Scientist: What kind of surface does the nanobody cover on this target, the nucleotidyltransferase domain-containing protein?

Colleague: A mostly greasy one, built from helices, strands and loops. Aromatic and aliphatic side chains fill the middle, with charged and polar groups among and around them. Structures and binding changes alike come from a prediction model's scoring of the interface, not from the bench.

Scientist: These are the starting sequences, each numbered from one along its chain.
Target: MQSYVQEKSLNSVRVFWLRQDELIRDLKKVAERIGREDRNVVKIVLFGSIARKKGVPGSDADILILLEKDRRHFLERMEDYRERFSSIRFPLDVFVYTLEEVENPIVKEAVDKGIVLFER
Starting nanobody: QVQLVESGGGLVQPGGRLRLSCAASGFTFPPLSMQWYRQSPGTERELVAAIFIKYNSPDYGDSVKGRFTISRDNAKTTVYLEMNSLKPEDTATYYCSAYARGVFYWGRGTQVTVSS

Backbone model:
């Protein structure tokens, strides 16, 4: 089983760190597949601590998915798109908004400070 | 162990108001979201309101928009549902829920009855 968290003993102290570049690479692969398979997806953005390279082993990866349209409330959208990332064995917080909702503070933060994983 | 404890339900006349509270405890990591669902006998459970805790970002079911407000306290351990302009159709058991790390947690529910 592959883990993005690595452990090393250094001078009798156990040190843990996050293989952030590997996590980001794997997230990009999944995001590209999702965008290719779902024409409703406009953009997928990694943001938060992982995107700023400040992730620690207990971190979650924050993912924005921007859709053209979706009438469902945010919990239904979140469950749907989180399932599509199920191959990533790392905690994900998935936020799904539409083009009509781009003024939402979560969307603004992700676009301003995030790493684009997929863009149509 | 995770606990969600609802309070504030009761009997109220149409046009009245109530405030529900849900206190969360026992989470190793803060929940991503907390929400209120409701269910009447013979119906499916329905989402009423939800909030992303970290971002204080709410969403609402169509039937309650403009009448209900979800909010959280500064400690991010309690969410509230302010219910105004209550209608008989709002009569239901209201359940608090939290979502964390792929798991939905549920409270026991509190009864709201709107009757003339």
């Amino acid at each position: 089983m592959q883990s993005y968290v690595q452990e090393k003993s250094l001078n009798s102290v156990r040190v843990f760190w996050l293989r952030q570049d590997e996590l980001i690479r794997d997230l990009k692969k999944v995001a590209e597949r999702i965008g290719r398979e779902d024409r409703n997806v406009v953009k997928i953005v990694l943001f938060g601590s992982i995107a700023r390279k400040k992730g620690v082993p207990g971190s979650d990866a924050d993912i924005l998915i921007l859709l053209e349209k979706d009438r469902r409330h945010f919990l239904e959208r979140m469950e749907d798109y989180r399932e599509r990332f199920s191959s990533i064995r790392f905690p994900l917080d998935v936020f799904v908004y539409t083009l009509e909702e781009v003024e939402n503070p979560i969307v603004k933060e992700a676009v301003d400070k995030g790493i684009v994983l997929f863009e149509r | 162990q995770v606990q969600l404890v609802e309070s504030g339900g009761g009997l109220v006349q149409p046009g009245g108001r109530l405030r529900l509270s849900c206190a969360a405890s026992g989470f190793t990591f803060p929940p991503l979201s907390m929400q209120w669902y409701r269910q009447s006998p013979g119906t499916e459970r329905e989402l009423v309101a939800a909030i992303f805790i970290k971002y204080n970002s709410p969403d609402y079911g169509d039937s309650v928009k403009g009448r209900f407000t979800i909010s959280r306290d500064n400690a991010k351990t309690t969410v509230y549902l302010e219910m105004n302009s209550l209608k008989p159709e709002d009569t239901a058991t209201y359940y608090c829920s939290a979502y964390a790390r792929g798991v939905f947690y549920w409270g026991r529910g509190t009864q709201v009855t709107v009757s003339s």

Colleague: In that modelled start, CDR2 covers the target's Phe74, Phe95 and Ile106. Leu32 in CDR1 lies against Asp93 and Phe95, while CDR3 reaches Met78, Glu79 and Arg82.

Scientist: The first step pairs F52D with Y55V, both in CDR2. Phe52 touches the target's Phe74, Phe95 and Ile106; Tyr55 touches Phe95 and Ile106. What happens?

Colleague: Predicted binding is greatly reduced, so the start remains the incumbent. The model places neither new side chain reliably. Asp52 probably suits this spot badly, since it sets a charge against greasy neighbours.

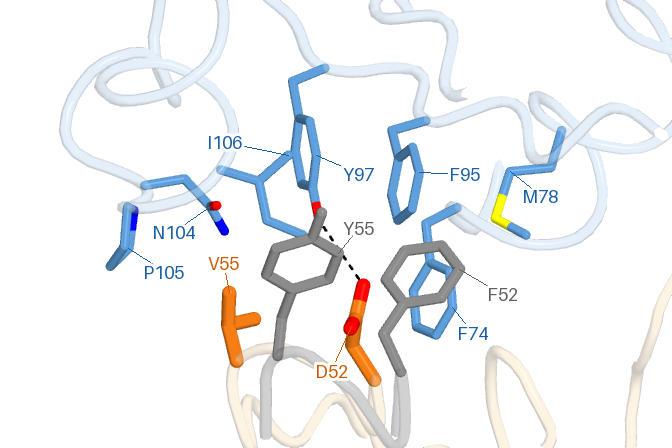
Close-up of F52D and Y55V, with the old side chains in gray, the new ones in orange and target residues including Phe74, Phe95 and Ile106 in blue. Each close-up shows one of several predicted models, with close polar atoms joined by dashes; the text counts only contacts that most of the models share.

Scientist: Next come F52Y and, in CDR3, G102Y. Phe52 has the contacts just described, and Gly102 only grazes the target's Arg82. Does the pair help?

Colleague: The modelled interface improves, and both substitutions carry forward. Tyr52 keeps all three contacts and adds Tyr97. Tyr102 now lies against Arg82 and hydrogen-bonds to the backbone of Leu92. The larger, partly polar side chains may explain the gain, though the two shares can't be separated.

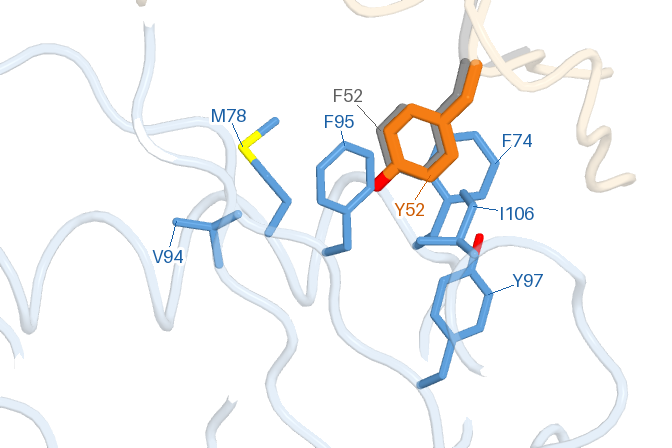
Close-up of F52Y beside the target's Phe74, Phe95, Tyr97 and Ile106.

Scientist: Now Y55L and S57N in CDR2. In the incumbent, Tyr55 touches the target's Phe47, Phe95 and Ile106, while Ser57 hydrogen-bonds to Asn104 and leans on Ile106. Which way does it go?

Colleague: The pair is far inferior by the score, and the incumbent stays. Neither Leu55 nor Asn57 gets a dependable placement. Leucine is greasy but has no aromatic ring, which may matter here.

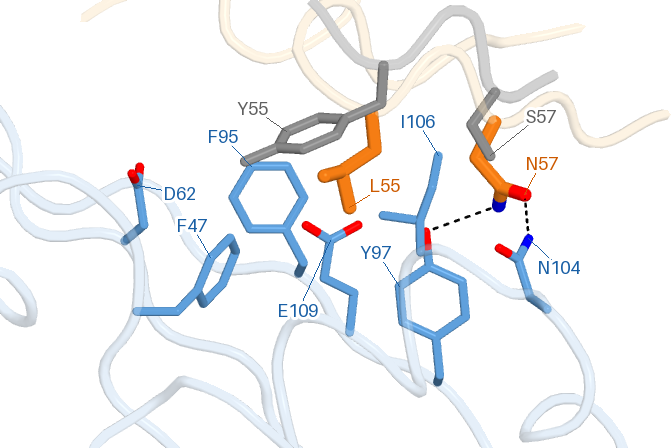
Close-up of Y55L and S57N near the target's Phe47, Phe95, Asn104 and Ile106.

Scientist: In CDR3, Y99S joins F104Y. Tyr99 rests on the target's Met78 and hydrogen-bonds to Arg82; Phe104 sits against Glu79. What is the result?

Colleague: The predicted effect is strongly negative; the incumbent is kept. Tyr104 gains a hydrogen bond to Glu79, and the backbone of Arg101 gains one to Arg82. But Ser99 merely brushes Leu75, and Tyr102 loses its bond to the Leu92 backbone. Serine is probably too small to replace Tyr99's contacts.

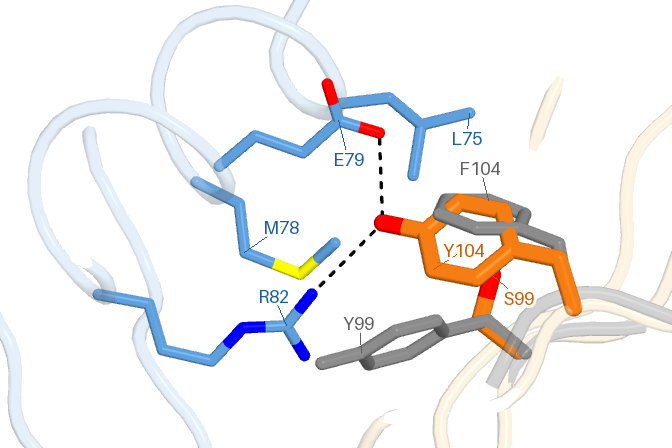
Close-up of Y99S and F104Y near the target's Leu75, Met78, Glu79 and Arg82.

Scientist: Then P58A in CDR2 with Y99R in CDR3. Pro58 only grazes the target's Phe74, and Tyr99 still holds Met78 and Arg82. Could an arginine serve there?

Colleague: Not by this prediction: the modelled interface deteriorates badly, and the incumbent stands. Arg99 keeps Met78 and forms a salt bridge with Asp93. However, Leu32 loses Asp93 and Phe95, and Ser57 loses Asn104. The new charge pair apparently doesn't repay those losses.

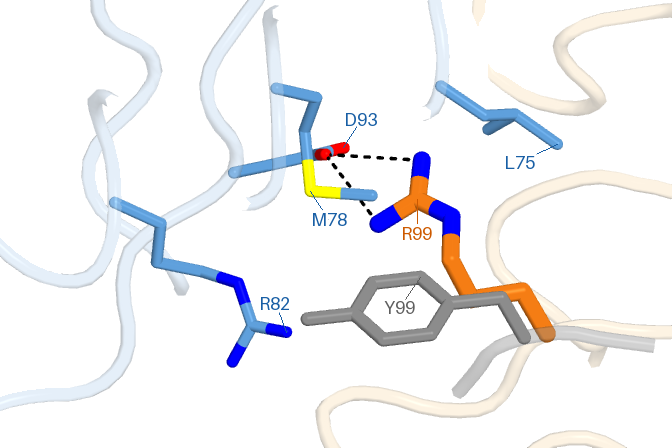
Close-up of Y99R near the target's Met78, Arg82 and Asp93.

Scientist: The next step is Q35V in CDR1 with Y52M in CDR2. Gln35 touches the target's Leu75; Tyr52 covers Phe74, Phe95, Tyr97 and Ile106. How does it score?

Colleague: Far below the incumbent, which is retained. Neither Val35 nor Met52 is placed with confidence, so there are no contacts to reason from. Methionine does lack the aromatic ring that Tyr52 offers.

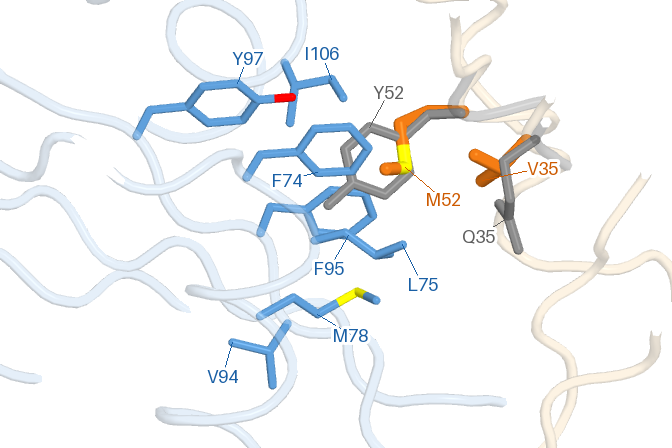
Close-up of Q35V and Y52M near the target's Phe74, Leu75, Phe95 and Tyr97.

Scientist: Now L32Y in CDR1 and P58N in CDR2. Leu32 touches the target's Asp93 and Phe95, and Pro58 grazes Phe74. Does a larger residue at 32 gain anything?

Colleague: It gains contacts, yet predicted binding is much reduced and the incumbent holds. Tyr32 adds Met78 and Val94, including a hydrogen bond to the Val94 backbone. Elsewhere, Asp59 and Arg101 lose their bonds to the backbones of Phe74 and Gly58. Those losses may outweigh the gains.

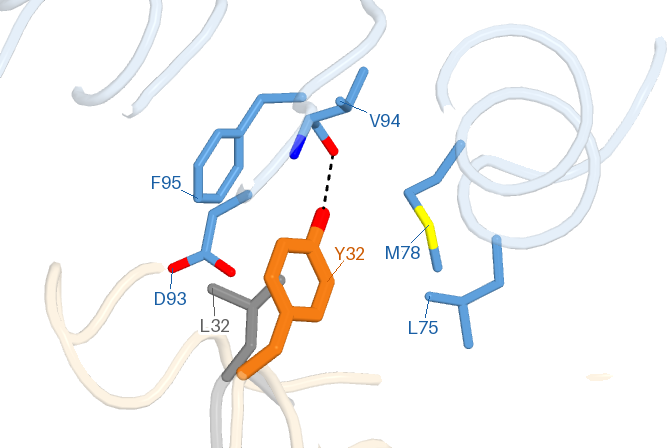
Close-up of L32Y near the target's Met78, Asp93, Val94 and Phe95.

Scientist: R101H and F104Y, both in CDR3, come next. Arg101 forms a salt bridge with the target's Asp60, bonds to the Gly58 backbone and touches Pro91. Phe104 rests on Glu79. What does the model say?

Colleague: This pair is superior by the score and becomes the incumbent. His101 keeps only a faint contact with Asp60. Tyr104 stays against Glu79 and adds a hydrogen bond to it, while Asp59 now touches His73. The added hydroxyl probably suits Glu79, but the pair doesn't show which substitution deserves the credit.

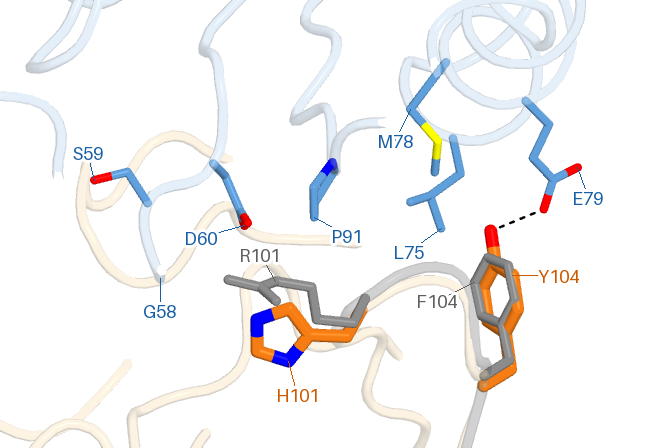
Close-up of R101H and F104Y near the target's Asp60, Glu79 and Pro91.

Scientist: From that design, Y52R pairs with Y99W. Tyr52 touches the target's Phe74, Phe95, Tyr97 and Ile106; Tyr99 holds Met78 and Arg82. Better or worse?

Colleague: Much worse by prediction, so the incumbent remains. Arg52 forms a salt bridge with Asp93 and bonds to the Val94 backbone, but gives up Tyr97 and Ile106. Trp99 touches Arg82 and loses Met78 along with the hydrogen bond. Again, a new salt bridge seems not to make up for lost contacts.

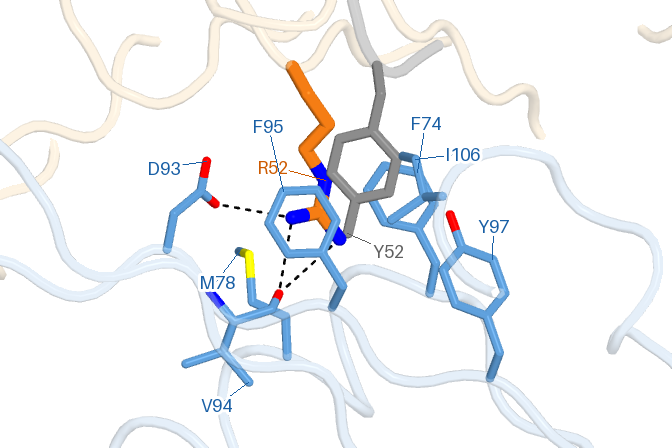
Close-up of Y52R near the target's Phe74, Asp93, Phe95 and Ile106.

Scientist: I51Y and S57T are both in CDR2. Ile51 only grazes the target's Phe74, and Ser57 hydrogen-bonds to Asn104. What follows?

Colleague: A steep predicted loss; the incumbent is unchanged. Tyr51 finds no lasting contact with the target. Thr57 leans on Ile106 but drops the bond to Asn104, and Asp59 loses both His73 and the Phe74 backbone. The lost polar contacts probably contribute.

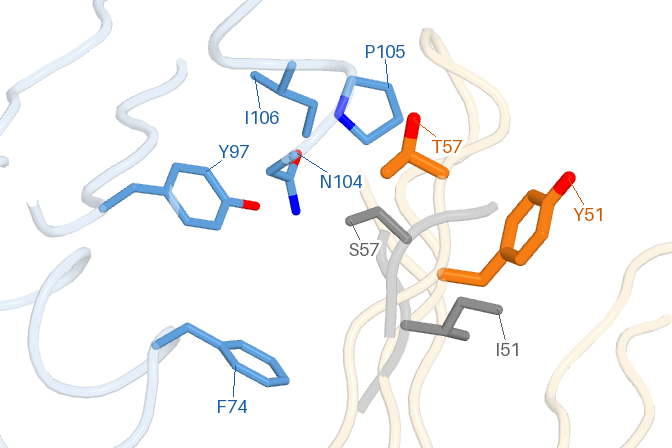
Close-up of I51Y and S57T near the target's Phe74, Asn104 and Ile106.

Scientist: Y52H now comes with Y104F. Tyr52 has its four contacts, and Tyr104 touches and hydrogen-bonds to the target's Glu79. Is histidine aromatic enough?

Colleague: The pair is far inferior by the score, and the incumbent stays. Neither residue has a trustworthy placement, so the contacts can't explain why. Histidine is smaller and more polar than tyrosine, which may hurt at 52.

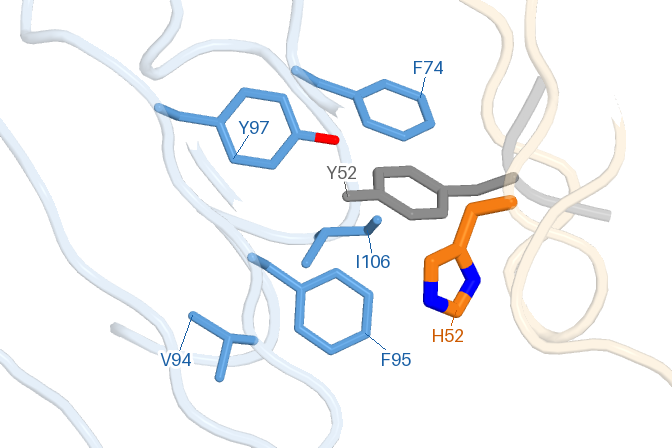
Close-up of Y52H near the target's Phe74, Phe95, Tyr97 and Ile106.

Scientist: L32W in CDR1 joins Y52N in CDR2. Leu32 touches the target's Asp93 and Phe95; Tyr52 covers its usual four. Can the tryptophan compensate?

Colleague: Not fully. Predicted binding is reduced, though less drastically than in the other setbacks, and the incumbent is kept. Trp32 adds Phe74 and Met78, and Ser33 also reaches Phe74. Asn52 only skims Phe74, Phe95 and Ile106, probably because it is small and polar.

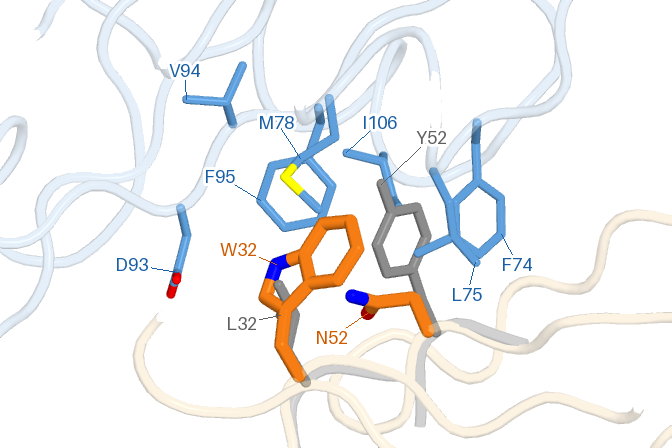
Close-up of L32W and Y52N near the target's Phe74, Met78, Asp93 and Phe95.

Scientist: Next, L32I and Y55I. Leu32 is as before, and Tyr55 touches the target's Phe95 and Ile106. Does isoleucine do the job at either place?

Colleague: The predicted effect is strongly negative, and the incumbent stands. Ile32 gains Met78 but loses Phe95. Ile55 keeps both contacts and adds Tyr97, while Ser57 swaps Asn104 for Tyr97. Asp59 also loses the Phe74 backbone. These mixed changes don't fully explain so large a drop.

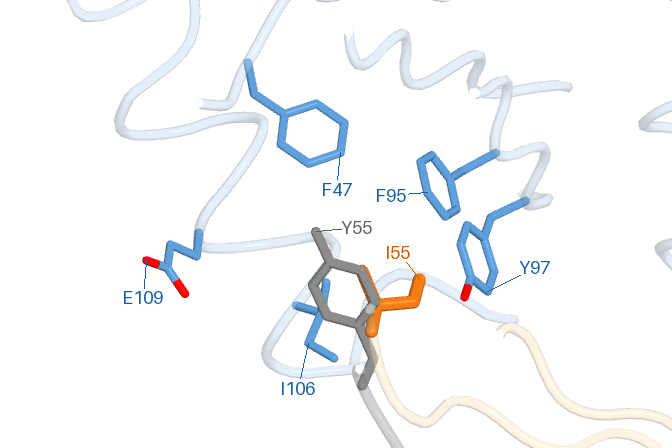
Close-up of Y55I near the target's Phe47, Phe95, Tyr97 and Ile106.

Scientist: Y52L is tried with Y102F. Tyr52 has its four contacts; Tyr102 touches the target's Arg82 and Pro91 and hydrogen-bonds to the Leu92 backbone. What changes?

Colleague: The modelled interface deteriorates sharply, leaving the incumbent in place. Leu52 keeps Phe74 and Phe95 but loses Tyr97 and Ile106. Phe102 keeps only Arg82. Without its hydroxyl, phenylalanine can't make the side-chain hydrogen bond to Leu92, a likely part of the loss.

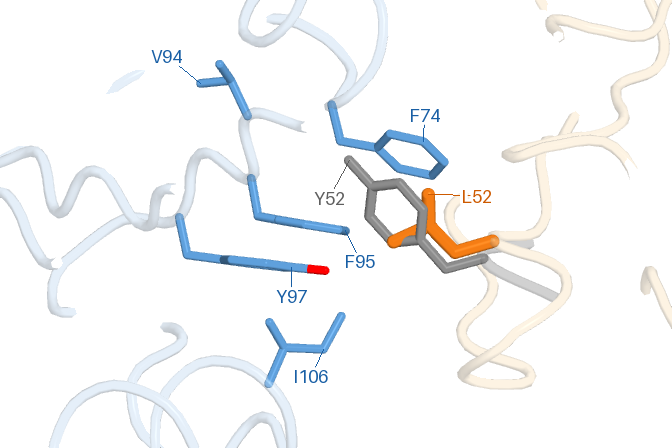
Close-up of Y52L near the target's Phe74, Phe95, Tyr97 and Ile106.

Scientist: S33I in CDR1 goes with Y102S in CDR3. Ser33 grazes the target's Phe74 and Leu75, and Tyr102 is as just described. Does the extra grease help?

Colleague: Predicted binding is again much reduced, and the incumbent holds. Ile33 does settle against Phe74 and Leu75, and Tyr52 gains a bond to the Val94 backbone. But Ser102 only skims Arg82, probably because it is too small to fill tyrosine's place.

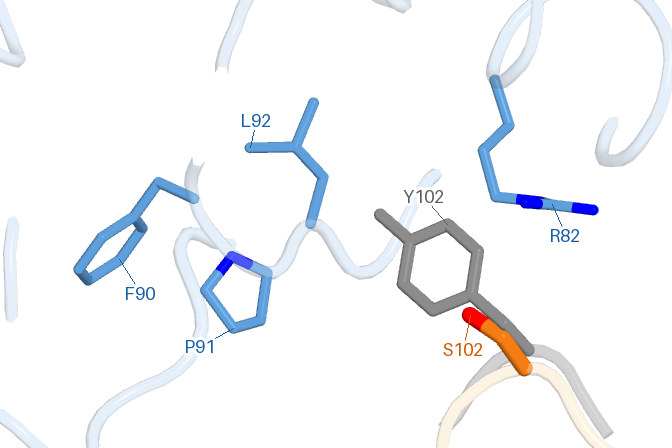
Close-up of Y102S near the target's Arg82, Pro91 and Leu92.

Scientist: And L32V with Y52E? Leu32 touches the target's Asp93 and Phe95, and Tyr52 its four partners.

Colleague: That is far inferior by the score, so the incumbent stays. Neither side chain is placed reliably. Glu52 would bring a negative charge to a greasy patch that also holds Asp93, a plausible reason for the drop.

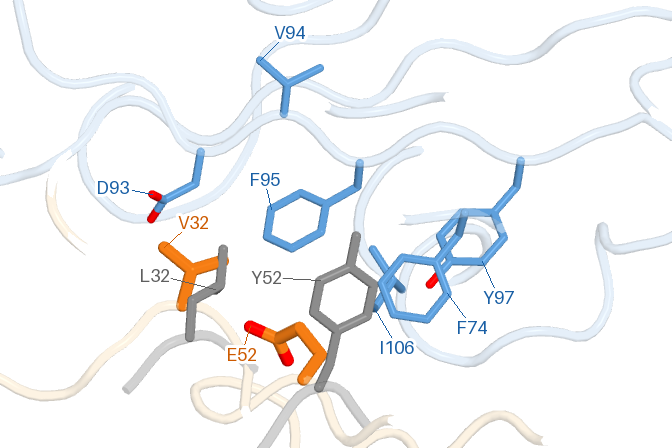
Close-up of L32V and Y52E near the target's Phe74, Asp93, Phe95 and Tyr97.

Scientist: Which design stands at the end?

Colleague: The one carrying F52Y, G102Y, R101H and F104Y. It is far superior to the start by the score, and its modelled interface is confident.
Final nanobody: QVQLVESGGGLVQPGGRLRLSCAASGFTFPPLSMQWYRQSPGTERELVAAIYIKYNSPDYGDSVKGRFTISRDNAKTTVYLEMNSLKPEDTATYYCSAYAHYVYYWGRGTQVTVSS

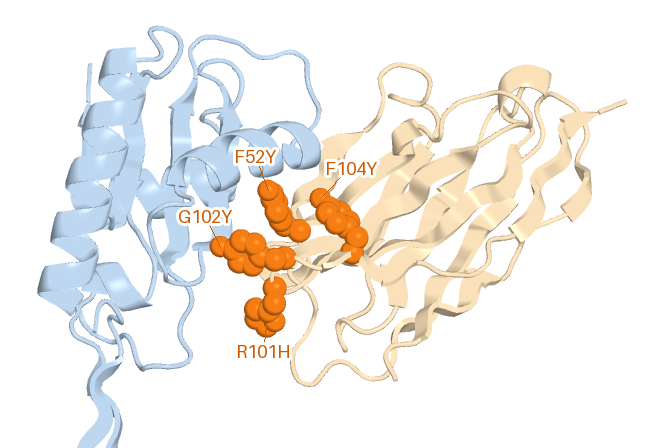
The whole final complex, with the target in pale blue, the nanobody in pale orange and the side chains that differ from the start as orange spheres.

Scientist: So what does this target want from a binder?

Colleague: The predictions favor tyrosine at 52, over the target's Phe74, Phe95, Tyr97 and Ile106. Acidic, basic, small polar and aliphatic replacements there all came in inferior pairs, as did histidine. Keep Tyr55 too: valine, leucine and isoleucine all fared badly in their pairs.

In CDR3, Tyr99 suits Met78 and Arg82, and Tyr102 suits Arg82, Pro91 and the Leu92 backbone. Tyr104 suits Glu79, but it doesn't rescue a design that has lost Tyr99. Arg101's salt bridge looks dispensable, at least when Tyr104 arrives with His101.

Leu32 and Ser57 are best left alone, since no pair that changed them improved the score. Avoid charge at 52, and don't trade broad contact for one new salt bridge. Every step changed two residues, so these are leanings about positions, not proof about single substitutions, and whether any of these designs really binds is unknown.